# Changing a minibinder against a Bet v I/Major latex protein domain

The binder covered a target surface made largely of loops, with short helical stretches alongside, where exposed backbone and greasy side chains lay among charged ones. The target was a Bet v I/Major latex protein domain-containing protein from flowering plants (Mesangiospermae). All structures and binding effects described here were computed, and none was measured.

Target sequence: MKGQLSHELEVNVPAGQAWELYGTIKLVKLVEKEYDTVEEIEVVEGDGGVGTILHIKFKPGTPGFAGYKEKFIEIDNEKRVRVTDVVEGGYLDVGFTLFRVIFEIIEKGSDSCIIKSTIEYELREEAAANASFVSIDTVAKIAEISKNYLLNNRD

Starting binder, 89 residues: MEELIASLENNAALIKYTINSNDSNATRRRRFLTIIRFLMIRFSEAGDKEFYDKLKKLYDELEKLPEYDEEAAKKLYEEIKAKIEELKQ

The predicted pose of the binder on its target:
């Protein structure tokens, strides 16, 4: 079974500023600070470029996953696209064979852009009902946190 | 109801898959504990406090131990199968 969800949020900042956040480790640090269910995001390997592995740890008592590891698969500074895959635990523990987040910053003019977030996933057939655990809400909340940060820290 | 039964059948299949897998015991333990947490979500959403409390007690006991408890996995598999039959009535 395969599936995809996406979300778009328009932000009145230049695409370059949004990409400086989304294309680097800065997004990780912002999420660690501002996302309420996240306890810690440890950089296990890498410096924020392709191949970086993060260990996302959730606060005790958070429903669902205790944590998981994800890896930066692609960072394309020209297209303003970042691709991250879950590589250990999390969705992989409940029958997913792919869980991929794609962030894209789309220029809308000199002073505005769209934050586009896409989740692509694949499930074993025996786990097909677990598709109901995939929600756009996580990446949408990251986009709202990022919008607030960008608007409050305009150059 | 039908969504709950389908989810329980899939999660039971994941427990069985984990029991029969060639993965390390550490990996099998992690998967089993994660499946229990997701079952707890399903029964919490369904308002089944009794089964939720049973799952939480099991989770808390297993989390304290470093080893994969295959017999607990086999037992839970049978309990979920029995729960599915109960819900179909």

The binder's first helix lay against target Val94 and the stretch from Arg124 to Ala129. Its second helix ran past target Asp93, the Thr62 to Ala66 loop and Phe133. Each mutant was made from the current lead, the best design so far, and compared with it.

## 1. Positions 10 and 30

Changing Asn10 to Trp and Arg30 to Gln was predicted to be harmful. In the first helix, Asn10 had rested against target Glu126, Ala127 and Ala129; in the second, Arg30 had formed a salt bridge with target Asp93. The mutant could not be placed reliably, so either added bulk or lost charge might have been responsible.

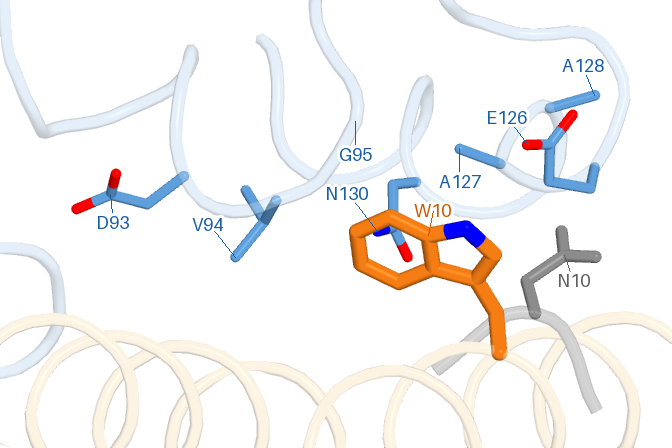
Asn10 to Trp near target Glu126 and Ala127, with the old side chain gray, the new one orange and target residues blue. Dashes in these pictures mark polar contacts in a single prediction; some don't hold up in repeat predictions, and the text doesn't count them.

## 2. Positions 13 and 35

Ala13 to Gln with Ile35 to Phe was predicted to be harmless, scoring about level with the lead, which was kept. Gln13 only grazed target Glu126, which alanine had rested against. Phe35 reached target Val94, whereas isoleucine had merely brushed Asp93. The new greasy contact came with no net gain.

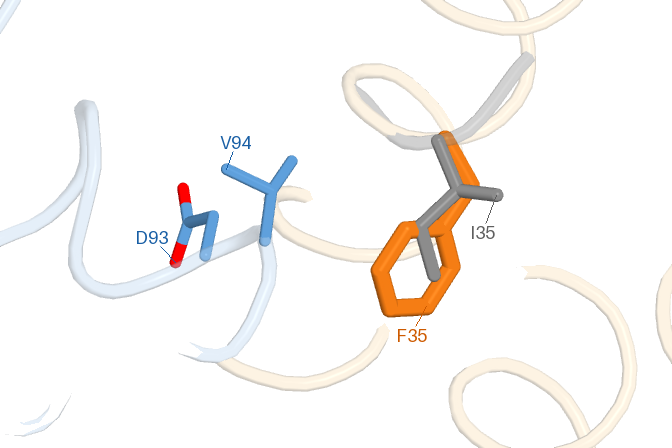
Ile35 to Phe beside target Asp93 and Val94.

## 3. Position 31

With Arg31 changed to Phe, predicted binding was weaker. This second-helix arginine had also formed a salt bridge with target Asp93. The mutant's placement was uncertain, but an uncharged ring would plausibly be a poor partner for a carboxylate.

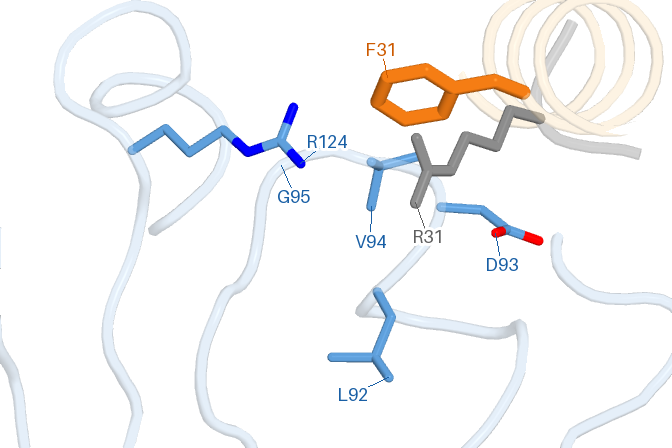
Arg31 to Phe near target Asp93 and Val94.

## 4. Position 10

Asn10 to Ser was predicted to bind far more tightly and became the current lead. Where asparagine had simply leaned on the target, serine hydrogen-bonded to the backbone of Glu126 and Ala129 while still touching Ala127. Binder Leu14 also gained contact with target Gly95. The short side chain probably let its hydroxyl fit snugly against the backbone.

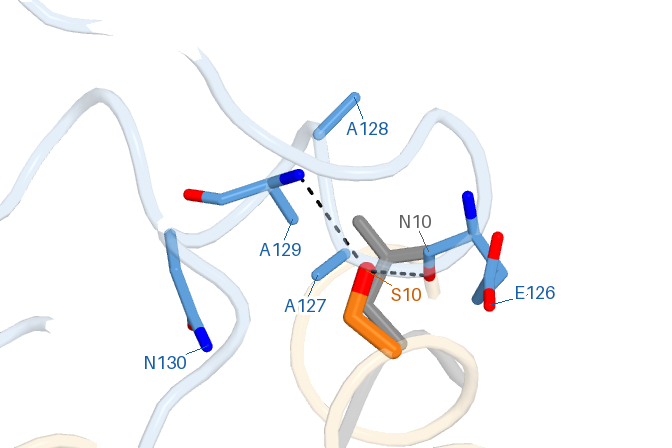
Asn10 to Ser beside target Glu126, Ala127 and Ala129.

## 5. Positions 3 and 37

The mutant combining Glu3 to Asp and Arg37 to Asn scored far below the lead. Position 3 had no lasting target contact in either form. Arg37 had hydrogen-bonded to the backbone of target Thr62 and Gly64 and touched Ala66; asparagine kept only Gly64. Binder Ser10 also lost its bond to Ala129. Shorter reach at 37 seemed the likelier cause, though neither change was tested alone.

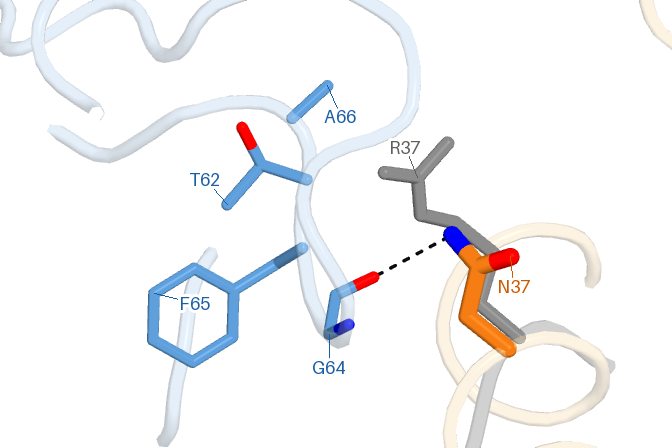
Arg37 to Asn beside target Thr62, Gly64 and Ala66.

## 6. Position 30

Arg30 to Thr was predicted to be very harmful. Arginine had lain against target Gly89 and paired with Asp93. No dependable arrangement emerged for the mutant, but threonine presumably lacked the length and charge to replace it.

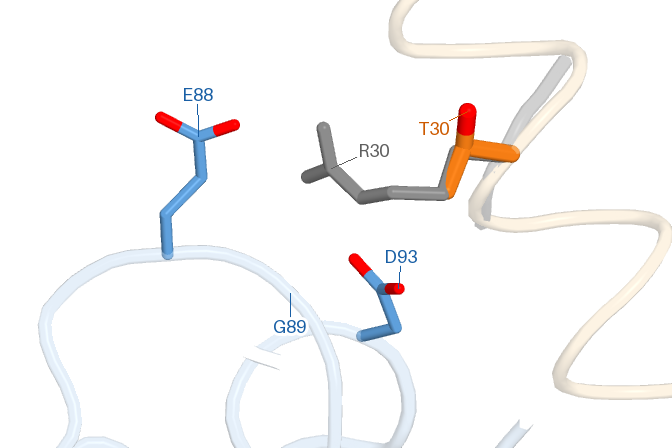
Arg30 to Thr near target Gly89 and Asp93.

## 7. Position 11

Predicted binding weakened when Asn11 was changed to Ile. Both side chains only skimmed target Asn130 from the first helix, so the direct contact explained little. Elsewhere, binder Ile41 lost contact with target Phe133, and binder Arg42 lost its bond to the Ala129 backbone, suggesting a shift in how the second helix sat.

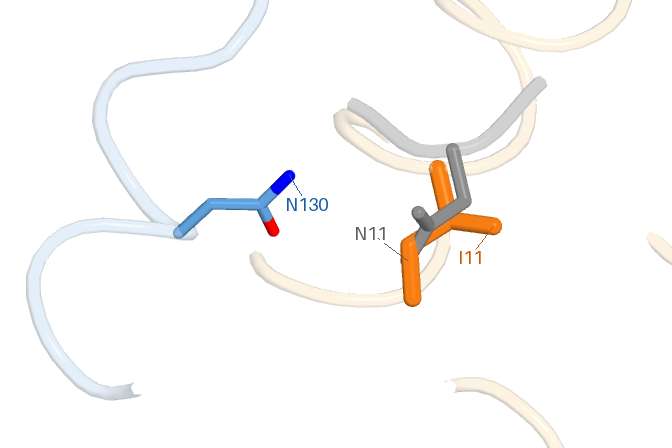
Asn11 to Ile beside target Asn130.

## 8. Position 10

Ser10 to Thr scored below the lead. Threonine kept the hydrogen bond to the target's Glu126 backbone but lost that to Ala129. Binder Ala13 lost contact with Glu126, and Leu14 with Gly95 and Ala127. The extra methyl group may have propped the helix away from the surface.

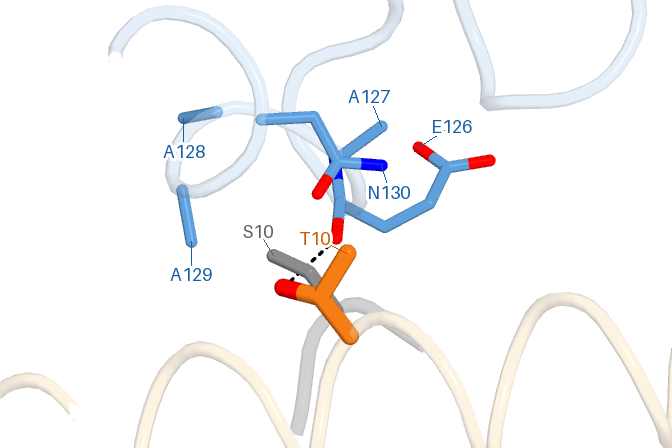
Ser10 to Thr beside target Glu126, Ala127 and Ala129.

## 9. Position 38

Phe38 to Leu was predicted to be helpful and became the current lead. This second-helix position kept its greasy contacts with target Phe65, Val94 and Phe133 but gave up Gly64, which binder Ile41 picked up. Leucine may have fitted the patch more comfortably than the rigid ring. The gain came despite Ser10 losing its bond to target Ala129 and Leu14 losing contact with Gly95.

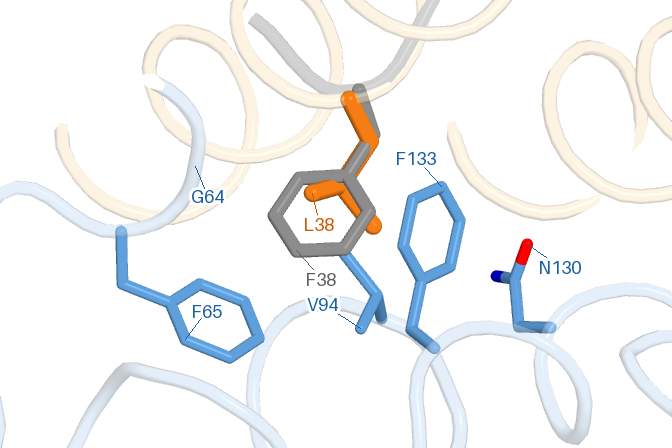
Phe38 to Leu among target Gly64, Phe65, Val94 and Phe133.

## 10. Position 11

Asn11 to Asp was predicted to bind much more weakly. Contact with target Asn130 stayed marginal. Although binder Arg42 gained a hydrogen bond to Asn130, Ser10 and Leu14 lost target Ala127, and Leu38 lost Phe65. Since isoleucine had also fared poorly, a neutral polar group may have suited this position, though its direct contact did not show why.

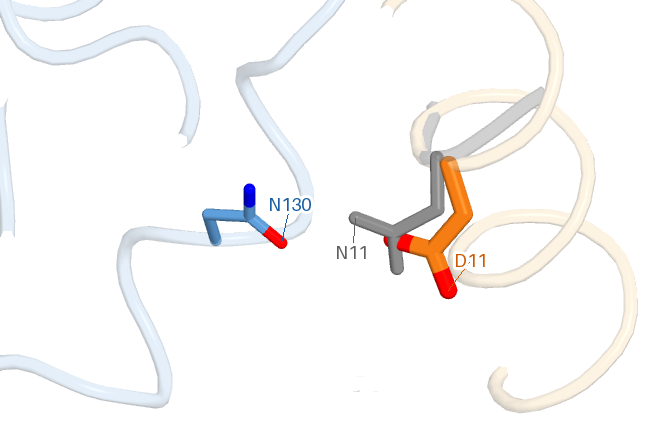
Asn11 to Asp beside target Asn130.

## 11. Position 37

For Arg37 to Lys, predicted binding was weaker. Lysine retained the hydrogen bonds to the target's Thr62 and Gly64 backbone but lost contact with Ala66, while binder Asn11 gained a bond to Asn130. Charge was unchanged, so arginine's longer, flatter end probably covered this loop better.

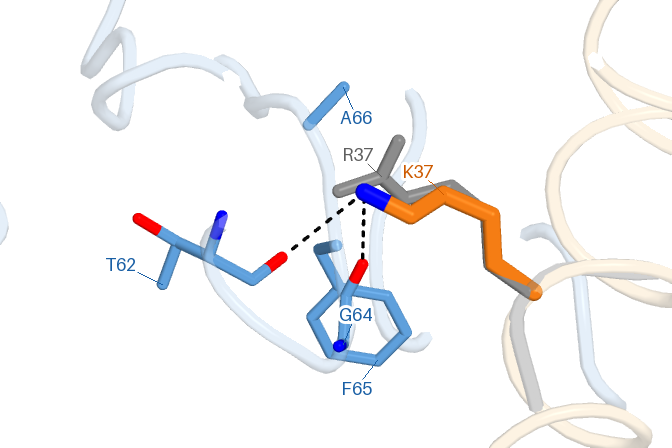
Arg37 to Lys beside target Thr62, Gly64 and Ala66.

## 12. Positions 14 and 37

Together, Leu14 to Phe and Arg37 to Lys scored far below the lead. Leu14 had nestled against target Val94 and Ala127, and Arg37 against the Thr62 loop, but this mutant had no trustworthy placement. Lys37 alone had been less damaging, which suggested that Phe14 added to the harm, perhaps by crowding.

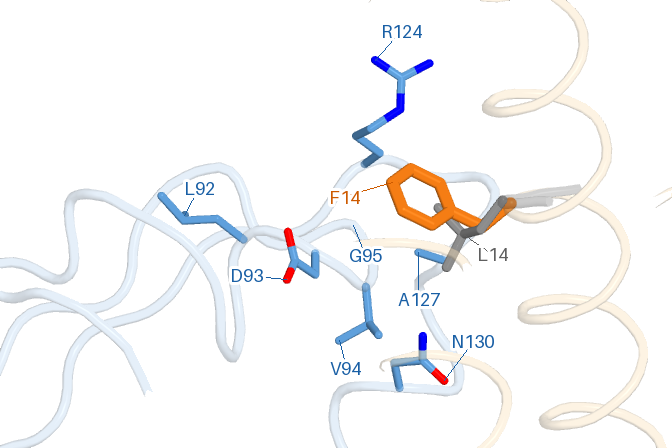
Leu14 to Phe near target Val94 and Ala127.

## 13. Positions 7 and 17

Ser7 to Gly with Tyr17 to Arg was predicted to bind more tightly and became the current lead. In the first helix, Ser7 had brushed target Ala129 and Asn130; glycine brushed only Ala129. Arg17 lay against target Arg124, as tyrosine had, and added a salt bridge to Glu126 that may have offset the nearby like charge.

Binder Ser10 regained its bond to Ala129. Asn11 and Arg42 gained bonds to target Asn130, while Arg42 lost its bond to Ser132. Neither change could be credited separately.

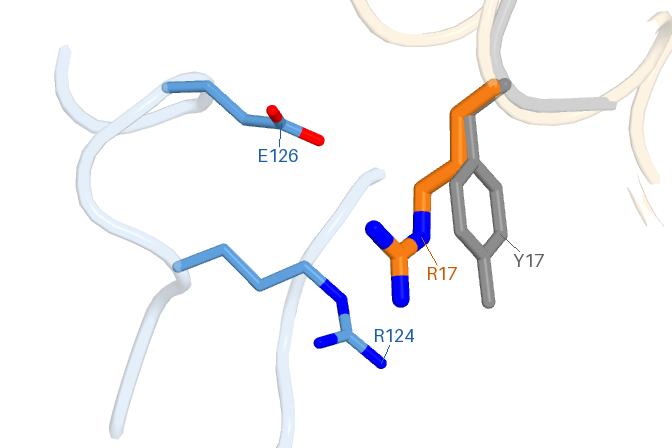
Tyr17 to Arg beside target Arg124 and Glu126.

## 14. Position 30

Changing Arg30 to Glu was predicted to be harmful. The salt bridge to target Asp93 and the contact with Gly89 disappeared, leaving glutamate only just in touch with Asp93. Exchanging an attraction for a pairing of negative charges was a likely cause.

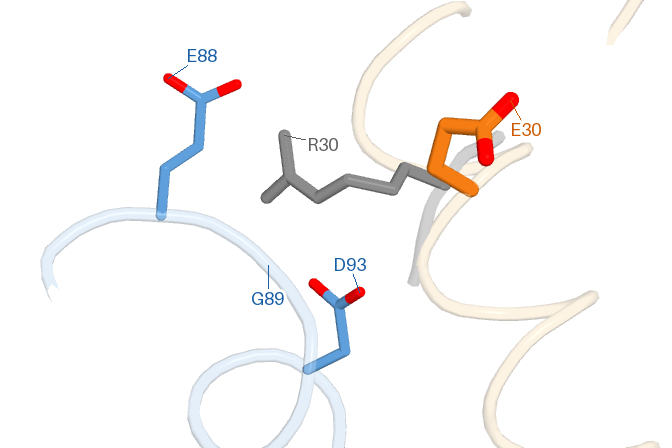
Arg30 to Glu near target Gly89 and Asp93.

## 15. Positions 13 and 30

Predicted binding was much weaker with Ala13 changed to Ser and Arg30 to Met. Ser13 made fuller contact with target Glu126 than alanine had, but Met30 only grazed Gly89 and Asp93, and binder Asn11 lost its bond to Asn130. The missing salt bridge fitted the other results at position 30, although Ser13 could also have contributed.

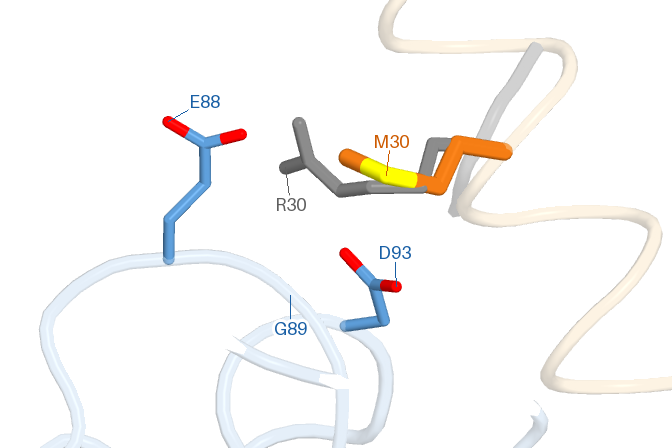
Arg30 to Met near target Gly89 and Asp93.

## 16. Positions 37 and 38

Arg37 to Lys with Leu38 to Asn scored far below the lead. Lysine again lost target Ala66. Asn38 kept Val94 and Phe133 and hydrogen-bonded to Asn130, but lost Phe65; binder Ile41 lost Pro63 and Gly64. A polar amide in a greasy patch probably compounded the cost seen earlier with lysine.

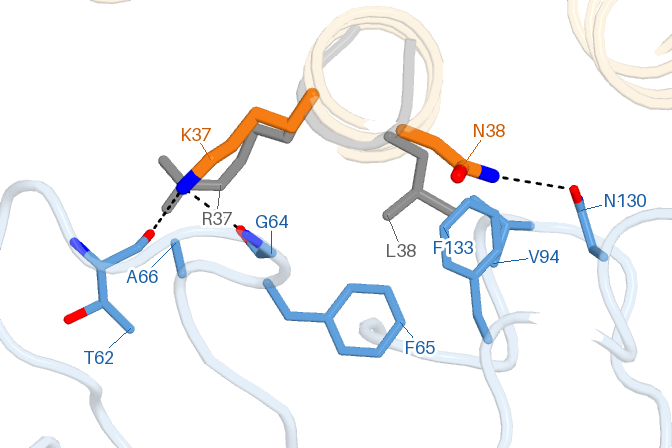
Arg37 to Lys and Leu38 to Asn near target Ala66, Phe65, Val94 and Phe133.

## The best design and what this target wanted

Mutant 13 was the best overall, carrying Ser7 to Gly, Asn10 to Ser, Tyr17 to Arg and Phe38 to Leu. Its predicted binding was far stronger than the starting design's, and its interface was modelled with confidence.

Final binder: MEELIAGLESNAALIKRTINSNDSNATRRRRFLTIIRLLMIRFSEAGDKEFYDKLKKLYDELEKLPEYDEEAAKKLYEEIKAKIEELKQ

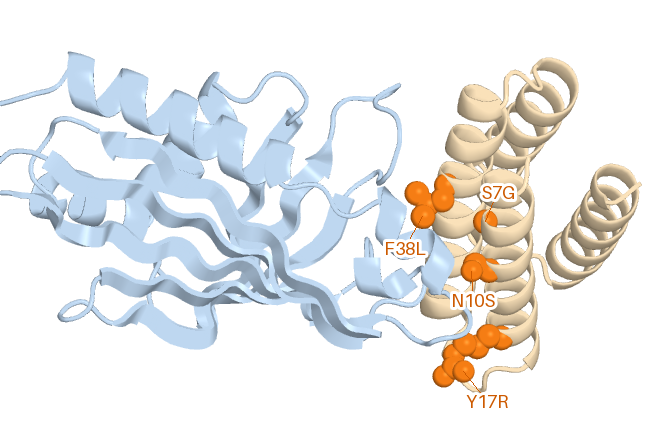
The final complex, with the target pale blue, the binder pale orange and side chains that differ from the start as orange spheres.

On the first helix, the predictions favored a small hydroxyl, Ser10, against the target's Glu126 and Ala129 backbone, a neutral Asn11 beside Asn130, and Leu14 against Val94 and Ala127. Arg17, paired with target Glu126, was favored in combination with Gly7.

On the second helix, they favored arginines at 30 and 31 around target Asp93, though only Arg30 kept its salt bridge in the final model. Arg37 suited the Thr62 to Ala66 loop, and the medium-sized, greasy Leu38 suited Phe65, Val94 and Phe133. Binder Thr34, Ile41 and Arg42 also carried the interface but were never varied.

The predictions argued against side chains larger than serine at 10, isoleucine or aspartate at 11, and replacing arginine at 30, 31 or 37. Less certainly, because they were tried only alongside Lys37, they also disfavored an aromatic ring at 14 and a polar side chain at 38.